# Mutating a minibinder against hemerythrin

The target is hemerythrin from Pseudomonadota, a member of a family of iron-containing, oxygen-binding proteins.

Target sequence: MAFFNWTNDLASSNPQIDSDHKHLIDLLNQLHDAMSSGKGNAVLGNILDELIKYTATHFKREETLMQQIGYVDYVSHKAEHDKFVGEALALQNRFKTGAAMLTVSVFNFLSNWLRDHIKSRDVKLGQALLAKK

Starting binder, 86 residues: SEEEKEEIEEVMIEDYKEFRKALKKNKGDPEKMKEAFKDLKKDMRKDSYELIKKKGFATEIADSQMKFFIAQAKDVLEKRIKADKQ

The two are predicted to dock like this:
């Protein structure tokens, strides 16, 4: 059923961050299931909208936490967030206008980006947050 | 395989580009837009069949991808026709 499964190497030691990531994974799996089932563009668009909106909100939560602890990697971590949100919004616009179709390659970009970002950035952030308690 | 899905989508993206050009060319003419969609379905079905037969791609993967892209294009057609009426 699930294309993207939660694994222990994604755990950040921060309950809020892990909860957000599990919800993003759930939205990604909903998108995958809708694409595999041949759902229409309204359904696909709604899931994509919710995914992007939740991603942006989650990133703001991480950035606030990073600022609160004076996180050494704040600038580079935020830069990854800003780049992804920009790319996701451009995708959303092209899909909604019909300029581009939603494809497996686009889905793989979103899912691989999230997995890699969590492992390389958010796990470290969670450890830094734990150390400040 | 992921390589099969990527090759299939590349072919379908090219078919979709031609469909988009035809929609633009026939703005305000819903019957010609519907004919362009019929041509898209024919092209995508032909391309799916050729990938299965000539490259040995899995029938289920090719059919699933084709149907997904046809559904997206149908929604674009319907939205474009509705916009022209307004």
């Amino acid at each position: 059923m699930a294309f993207f499964n939660w694994t222990n190497d994604l755990a950040s030691s921060n309950p809020q961050i892990d909860s957000d990531h599990k919800h993003l994974i759930d939205l990604l799996n909903q998108l995958h299931d809708a694409m595999s089932s041949g759902k229409g563009n309204a359904v696909l668009g709604n899931i994509l909208d919710e995914l992007i909106k939740y991603t942006a909100t989650h990133f703001k939560r991480e950035e606030t936490l990073m600022q609160q602890i004076g996180y050494v990697d704040y600038v580079s971590h935020k830069a990854e967030h800003d780049k992804f949100v920009g790319e996701a919004l451009a995708l959303q616009n092209r899909f909604k206008t019909g300029a581009a179709m939603l494809t497996v390659s686009v889905f793989n970009f979103l899912s691989n980006w999230l997995r890699d970002h969590i492992k390389s950035r958010d796990v470290k952030l969670g450890q830094a947050l734990l150390a400040k308690k | 395989s992921e390589e099969e899905k990527e090759e299939i989508e590349e072919v379908m993206i090219e078919d979709y580009k031609e469909f988009r050009k035809a929609l633009k060319k026939n703005k305000g003419d819903p019957e010609k837009m519907k004919e362009a969609f019929k041509d898209l379905k024919k092209d995508m079905r032909k391309d799916s069949y050729e990938l299965i037969k000539k490259k040995g791609f899995a029938t289920e993967i090719a059919d699933s991808q084709m149907k997904f892209f046809i559904a997206q294009a149908k929604d674009v057609l319907e939205k474009r026709i509705k916009a022209d009426k307004q």

The site spans two stretches of the target, Met35 to Leu44 and Phe95 to Asn108, each a loop with flanking helices. The binder faces it with helices 1 and 3. All structures and outcomes here are computed predictions, not experimental measurements.

Each variant mutates the current lead, the best binder so far, and is compared with it.

## 1. Lys67Arg

Q: Lys67, on binder helix 3, has no steady contact with the target. Say we introduce Lys67Arg. Is the prediction a gain, a loss or no real change in binding?

A: No real change, so the starting design remains the lead. Arginine keeps the positive charge and finds no steady partner either, although binder Glu9 adds packing on target Val104.

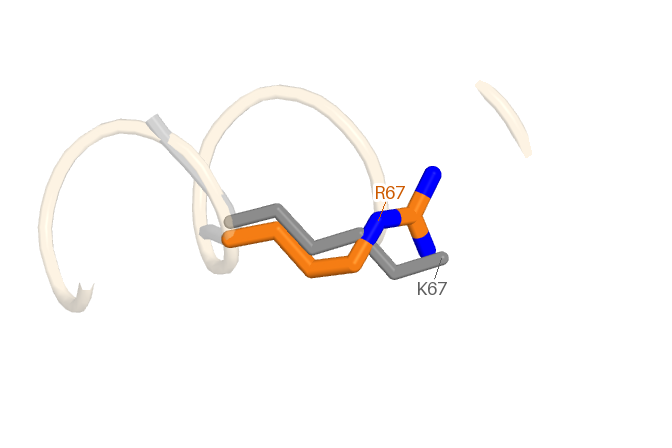
Lys67Arg, with no target residue close enough to draw; close-ups show old side chains in gray, new ones in orange and target residues in blue. The close-ups each come from a single predicted structure, whose polar contacts are dashed; the description keeps to bonds found in a majority of the models.

## 2. Phe68Asn

Q: Phe68, on helix 3, packs against target Met35 and Leu44. Is Phe68Asn likely to make the binder stickier?

A: Yes, it is predicted to be stickier and becomes the lead. Asn68 keeps the Met35 contact, gives up Leu44 and hydrogen-bonds to the backbone of target Leu102. Binder Lys67 now rests on target Ser37 and Gly38, and binder Ala71 on Gly38. Removing the bulky ring may let the helix settle closer.

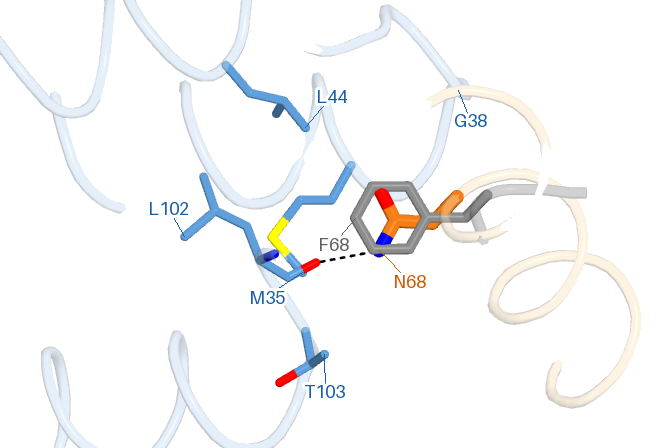
Phe68Asn with target Met35, Gly38, Leu44, Leu102 and Thr103.

## 3. Gln65Arg

Q: Gln65, on helix 3, lies against target Val104. Is Gln65Arg favourable or unfavourable for predicted binding?

A: Strongly unfavourable, and it is dropped. Arg65 keeps Val104 and hydrogen-bonds to the target's Met35 backbone. However, binder Glu9, while gaining packing on Val104, loses its hydrogen bonds to target Thr103 and the Ser105 side chain, along with its Ser105 packing. The long, charged arginine may disturb that polar network.

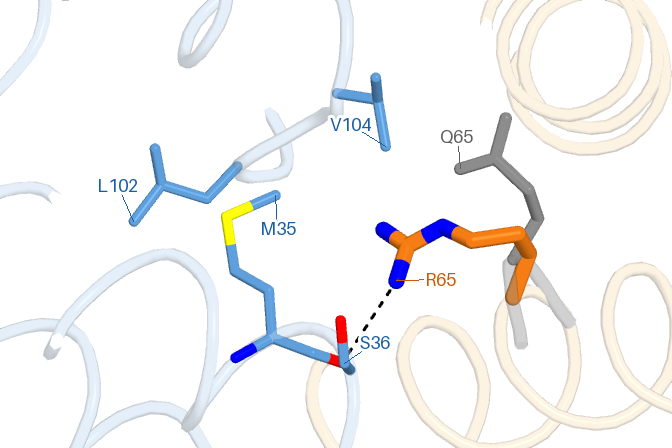
Gln65Arg with target Met35, Ser36, Leu102 and Val104.

## 4. Ala71Gly+Asp75Pro

Q: On helix 3, Ala71 packs on target Gly38, while Asp75 packs on target Asn41 and hydrogen-bonds to its backbone. What is the predicted outcome of Ala71Gly+Asp75Pro?

A: A reduction in binding, so neither is kept. Gly71 only grazes the target, and Pro75 retains packing without the hydrogen bond. Binder Lys67 loses its contacts, and binder Gln72 its backbone bond to Asn41. Glycine and proline both tend to destabilize helices, so either could be responsible.

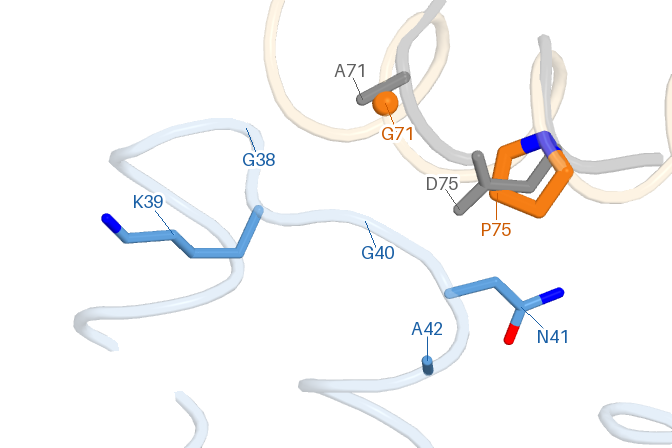
Ala71Gly+Asp75Pro with target Gly38 through Ala42.

## 5. Gln72Leu

Q: Gln72, on helix 3, packs against target Asn41, Leu44, Met101 and Leu102. It hydrogen-bonds to the Leu102 backbone and, through its own backbone, to Asn41. Is Gln72Leu a predicted improvement over the current lead?

A: No, it is a large step backward and is discarded. No reliable binding pose emerges. Leucine might seem suited to these hydrophobic neighbours, but it lacks the amide that probably anchors glutamine to the target backbone.

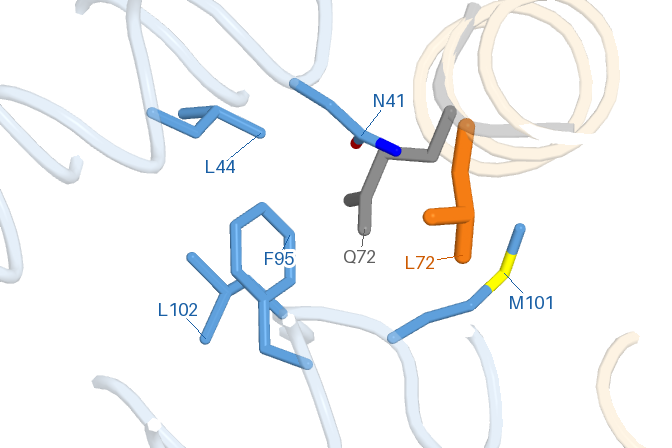
Gln72Leu, laid onto the lead's pose, with target Asn41, Leu44, Phe95, Met101 and Leu102.

## 6. Lys79Glu

Q: Lys79, on helix 3, hydrogen-bonds to the backbone of target Lys96. Say we make Lys79Glu. Should we expect a gain, a loss or no real change?

A: No real change in predicted binding, and the lead keeps lysine. Glu79 has no steady target contact, which suggests that the lost bond contributes little.

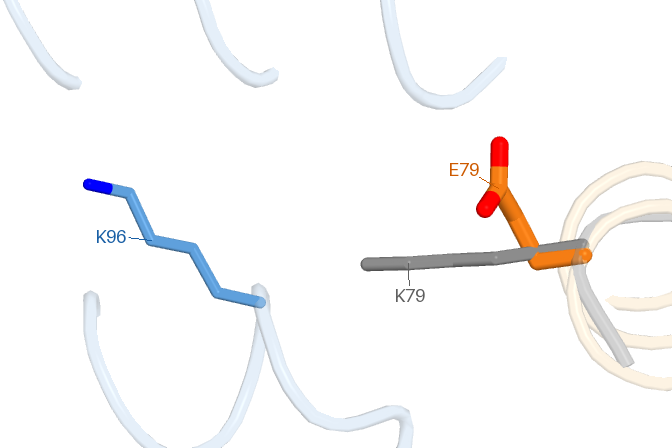
Lys79Glu with target Lys96.

## 7. Glu6Trp

Q: Glu6, on helix 1, only brushes target Ser105. Is Glu6Trp likely to make the binder stickier?

A: No, binding is likely unchanged, and the lead stands. Trp6 also just brushes Ser105. The large ring apparently finds no surface to bury itself against.

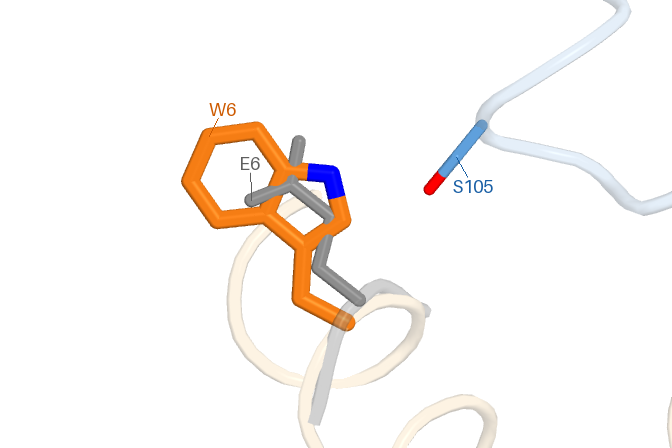
Glu6Trp with target Ser105.

## 8. Ala73Gly

Q: Ala73, on helix 3, makes glancing contact with target Met101. Is Ala73Gly predicted to be favourable or unfavourable?

A: Unfavourable, so alanine stays. Gly73 has no steady target contact, though binder Arg20 gains a hydrogen bond to the target's Ala99 backbone. With so little contact lost, the cost may come from a more flexible helix beside Gln72.

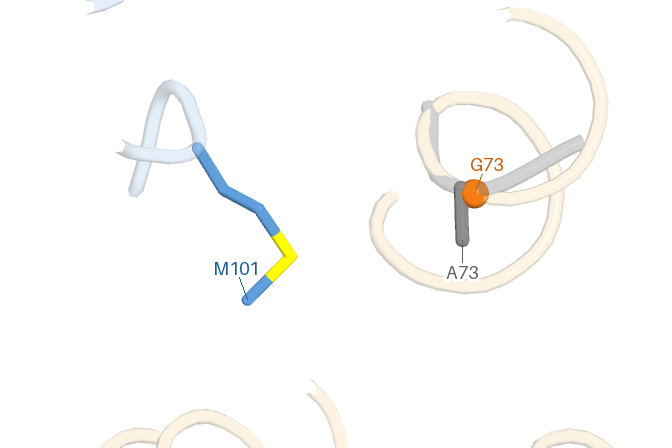
Ala73Gly with target Met101.

## 9. Asp75Glu

Q: Asp75, on helix 3, packs on target Asn41 and hydrogen-bonds to its backbone. What is the predicted outcome of Asp75Glu?

A: A large reduction, and the mutation is dropped. Glu75 keeps those contacts, adds packing on target Gly40 and bonds to the target's Ala42 backbone. Yet binder Lys67 loses target Ser37 and Gly38. The extra methylene may push the helix away from the loop, so added local contacts need not mean a better fit.

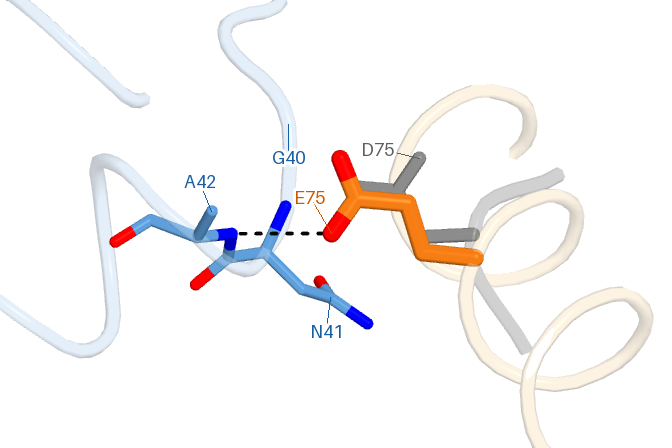
Asp75Glu with target Gly40, Asn41 and Ala42.

## 10. Lys17Glu+Asn68Ile

Q: Lys17, on helix 1, has no steady target contact. Asn68, on helix 3, packs on target Met35 and bonds to the Leu102 backbone. Is Lys17Glu+Asn68Ile a predicted improvement over the current lead?

A: Yes, an improvement, and both mutations carry forward. Glu17 just reaches target Ala99, while Ile68 lightly touches target Met35, Ser36, Leu102 and Val104. Binder Glu9 loses its bond to target Thr103. These contacts do not explain the gain, and neither mutation can be credited alone. The Asn68 hydrogen bond does appear dispensable.

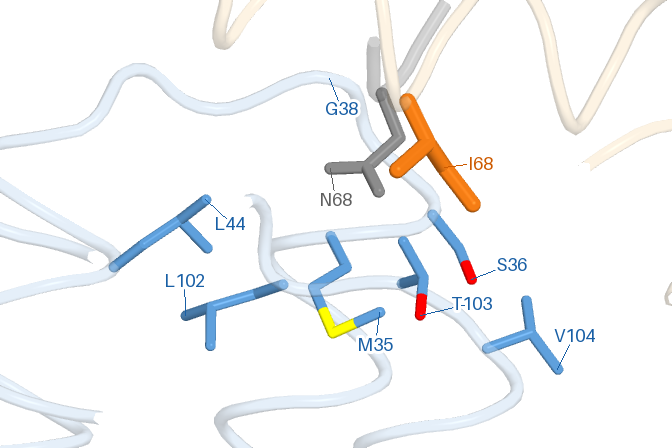
Asn68Ile with nearby target residues, including Met35, Ser36, Leu102 and Val104.

## 11. Gln72Ile+Val76Leu

Q: On helix 3, Gln72 bridges target Asn41 and Leu102, packing also on Leu44 and Met101, while Val76 skims target Asn41 and Gly98. Say we introduce Gln72Ile+Val76Leu. Is the prediction a gain, a loss or no real change?

A: A large loss, and neither is kept. The variant cannot be placed on the target with confidence. Losing the glutamine amide is a plausible cause, as with Gln72Leu, but the larger Leu76 may contribute.

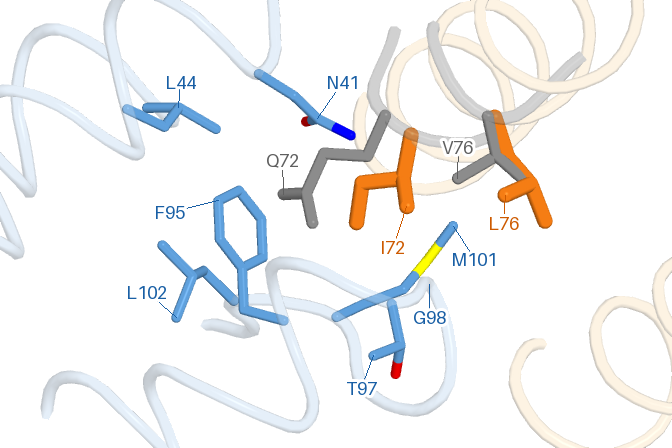
Gln72Ile+Val76Leu, laid onto the lead's pose, with target residues including Asn41, Leu44, Gly98, Met101 and Leu102.

## 12. Tyr16Asn+Asp75Leu

Q: Tyr16, on helix 1, packs on target Met101 and hydrogen-bonds to the Gly98 backbone. Asp75, on helix 3, now packs on target Gly40 and Asn41 and bonds to the Asn41 backbone. Is Tyr16Asn+Asp75Leu likely to make the binder stickier?

A: No, it is likely far less sticky and is discarded. The model finds no dependable pose. Asparagine lacks tyrosine's reach and ring, and leucine's side chain cannot hydrogen-bond. Both target loops may lose their hold, though the two effects cannot be separated.

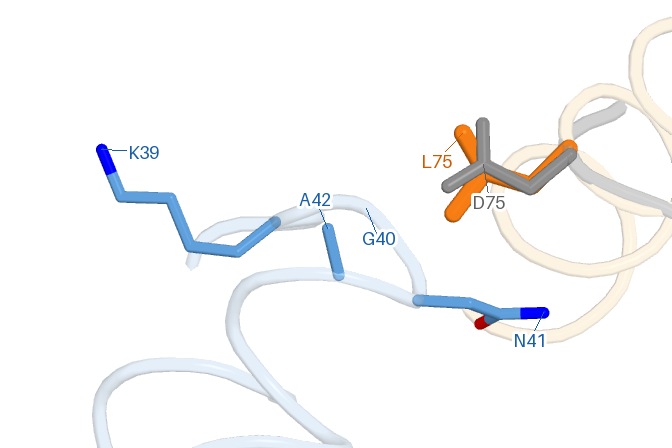
Asp75Leu, laid onto the lead's pose, with target Lys39 through Ala42.

## 13. Val76Thr

Q: Val76, on helix 3, lightly touches target Asn41 and Gly98. Is Val76Thr favourable or unfavourable for predicted binding?

A: Strongly unfavourable, so valine stays. Thr76 makes the same light contacts. Binder Ile68 gains packing on target Ser36, and binder Arg20 loses packing on Gly98. These small shifts hardly explain the drop; perhaps a hydroxyl is costly where valine's methyl group sits.

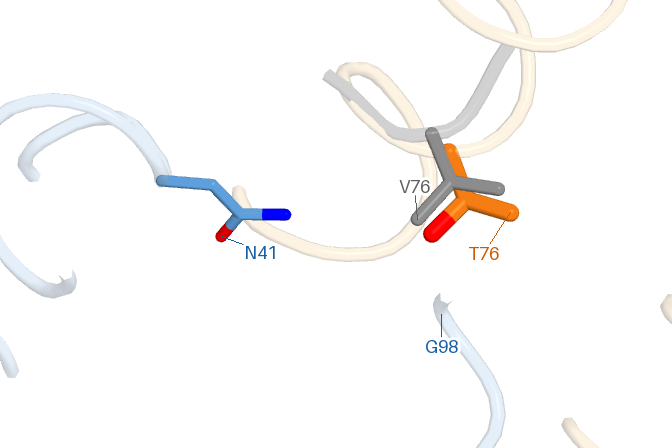
Val76Thr with target Asn41 and Gly98.

## 14. Gln72Lys

Q: Gln72, on helix 3, still bonds to target Asn41 and Leu102 and packs on both, as well as on Leu44 and Met101. What is the predicted outcome of Gln72Lys?

A: A large reduction, with no trustworthy pose, so the lead is unchanged. Lysine can donate hydrogen bonds but would bring a charge into largely hydrophobic surroundings. Together with the leucine and isoleucine variants, this suggests a need for glutamine's neutral, polar tip.

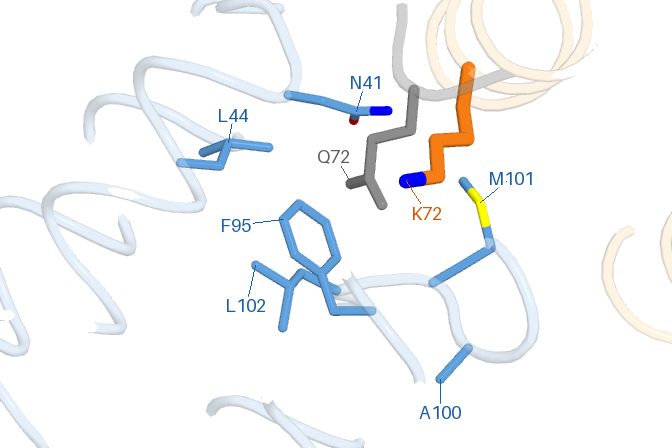
Gln72Lys, laid onto the lead's pose, with target residues including Asn41, Leu44, Met101 and Leu102.

## 15. Lys5Arg

Q: In the current lead, Lys5, on helix 1, only grazes target Val104. Is Lys5Arg a predicted improvement?

A: Yes, an improvement, and it becomes the lead. Arg5 packs on Val104 and hydrogen-bonds to target Ser105. Its longer side chain probably lets it lie along the valine while the guanidinium group reaches the serine.

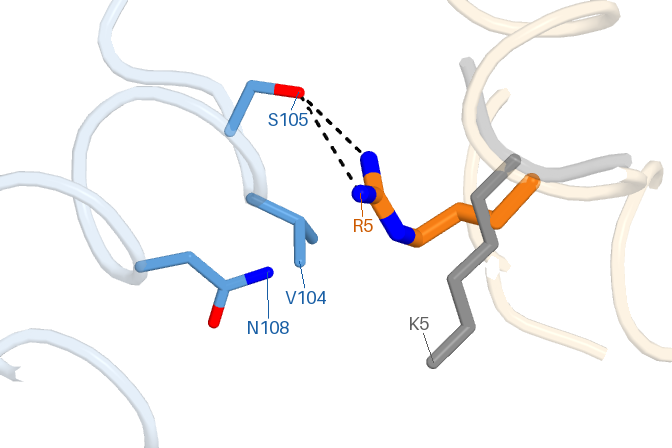
Lys5Arg with target Val104, Ser105 and Asn108.

## 16. Arg5Leu

Q: Arg5, on helix 1, packs on target Val104 and bonds to Ser105. Say we make Arg5Leu. Is the prediction a gain, a loss or no real change?

A: A loss, so arginine stays. Leu5 keeps the packing but not the hydrogen bond, and binder Glu2 loses its bond to target Asn108. Hydrophobic contact alone seems insufficient here.

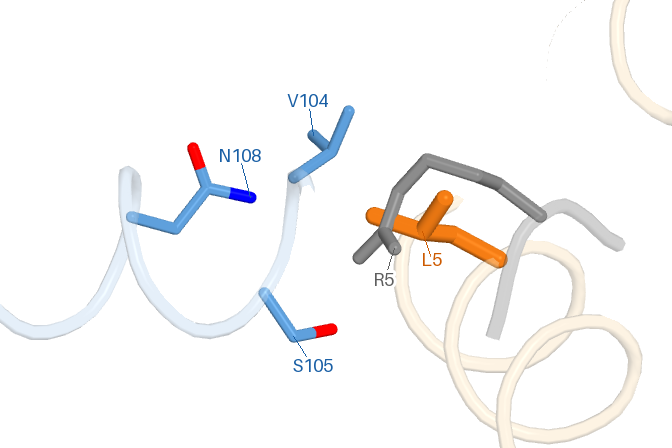
Arg5Leu with target Val104, Ser105 and Asn108.

## The best design

Variant 15 is the best overall, differing from the start by Lys5Arg+Lys17Glu+Phe68Ile. It is predicted to bind far better than the starting design, with a confidently modelled interface.

Final sequence: SEEEREEIEEVMIEDYEEFRKALKKNKGDPEKMKEAFKDLKKDMRKDSYELIKKKGFATEIADSQMKIFIAQAKDVLEKRIKADKQ

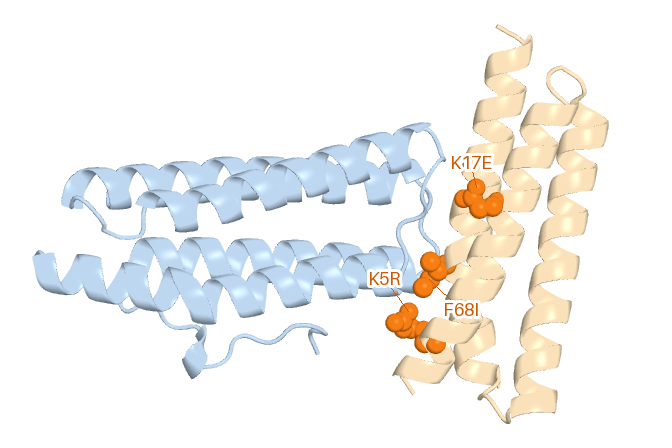
The final complex, with the target in pale blue, the binder in pale orange and side chains that differ from the start as orange spheres.

## What this target wants from a binder

On binder helix 3, the predictions favour a neutral amide, Gln72, to reach the target's Leu102 backbone, and a short acid, Asp75, against Gly40 and Asn41. They also favour Gln65, Ala73, nonpolar Val76 and something smaller than phenylalanine at position 68. Binder Phe69, never varied, packs on target Met101 and Thr103.

On helix 1, they favour Arg5, which both packs on target Val104 and bonds to Ser105. Binder Glu2 bonds to target Asn108, Glu9 to Val104 and Ser105, and Tyr16 and Arg20 to the Gly98 backbone, though none of these four is mutated alone. Binder positions 6, 67 and 79 tolerate the replacements tried.

The predictions argue against hydrophobic or positively charged replacements for Gln72, a longer acid at 75, arginine at 65, threonine at 76, and glycine or proline in this part of helix 3. Much of this site is exposed loop backbone, which seems to reward polar side chains of just the right length over added bulk.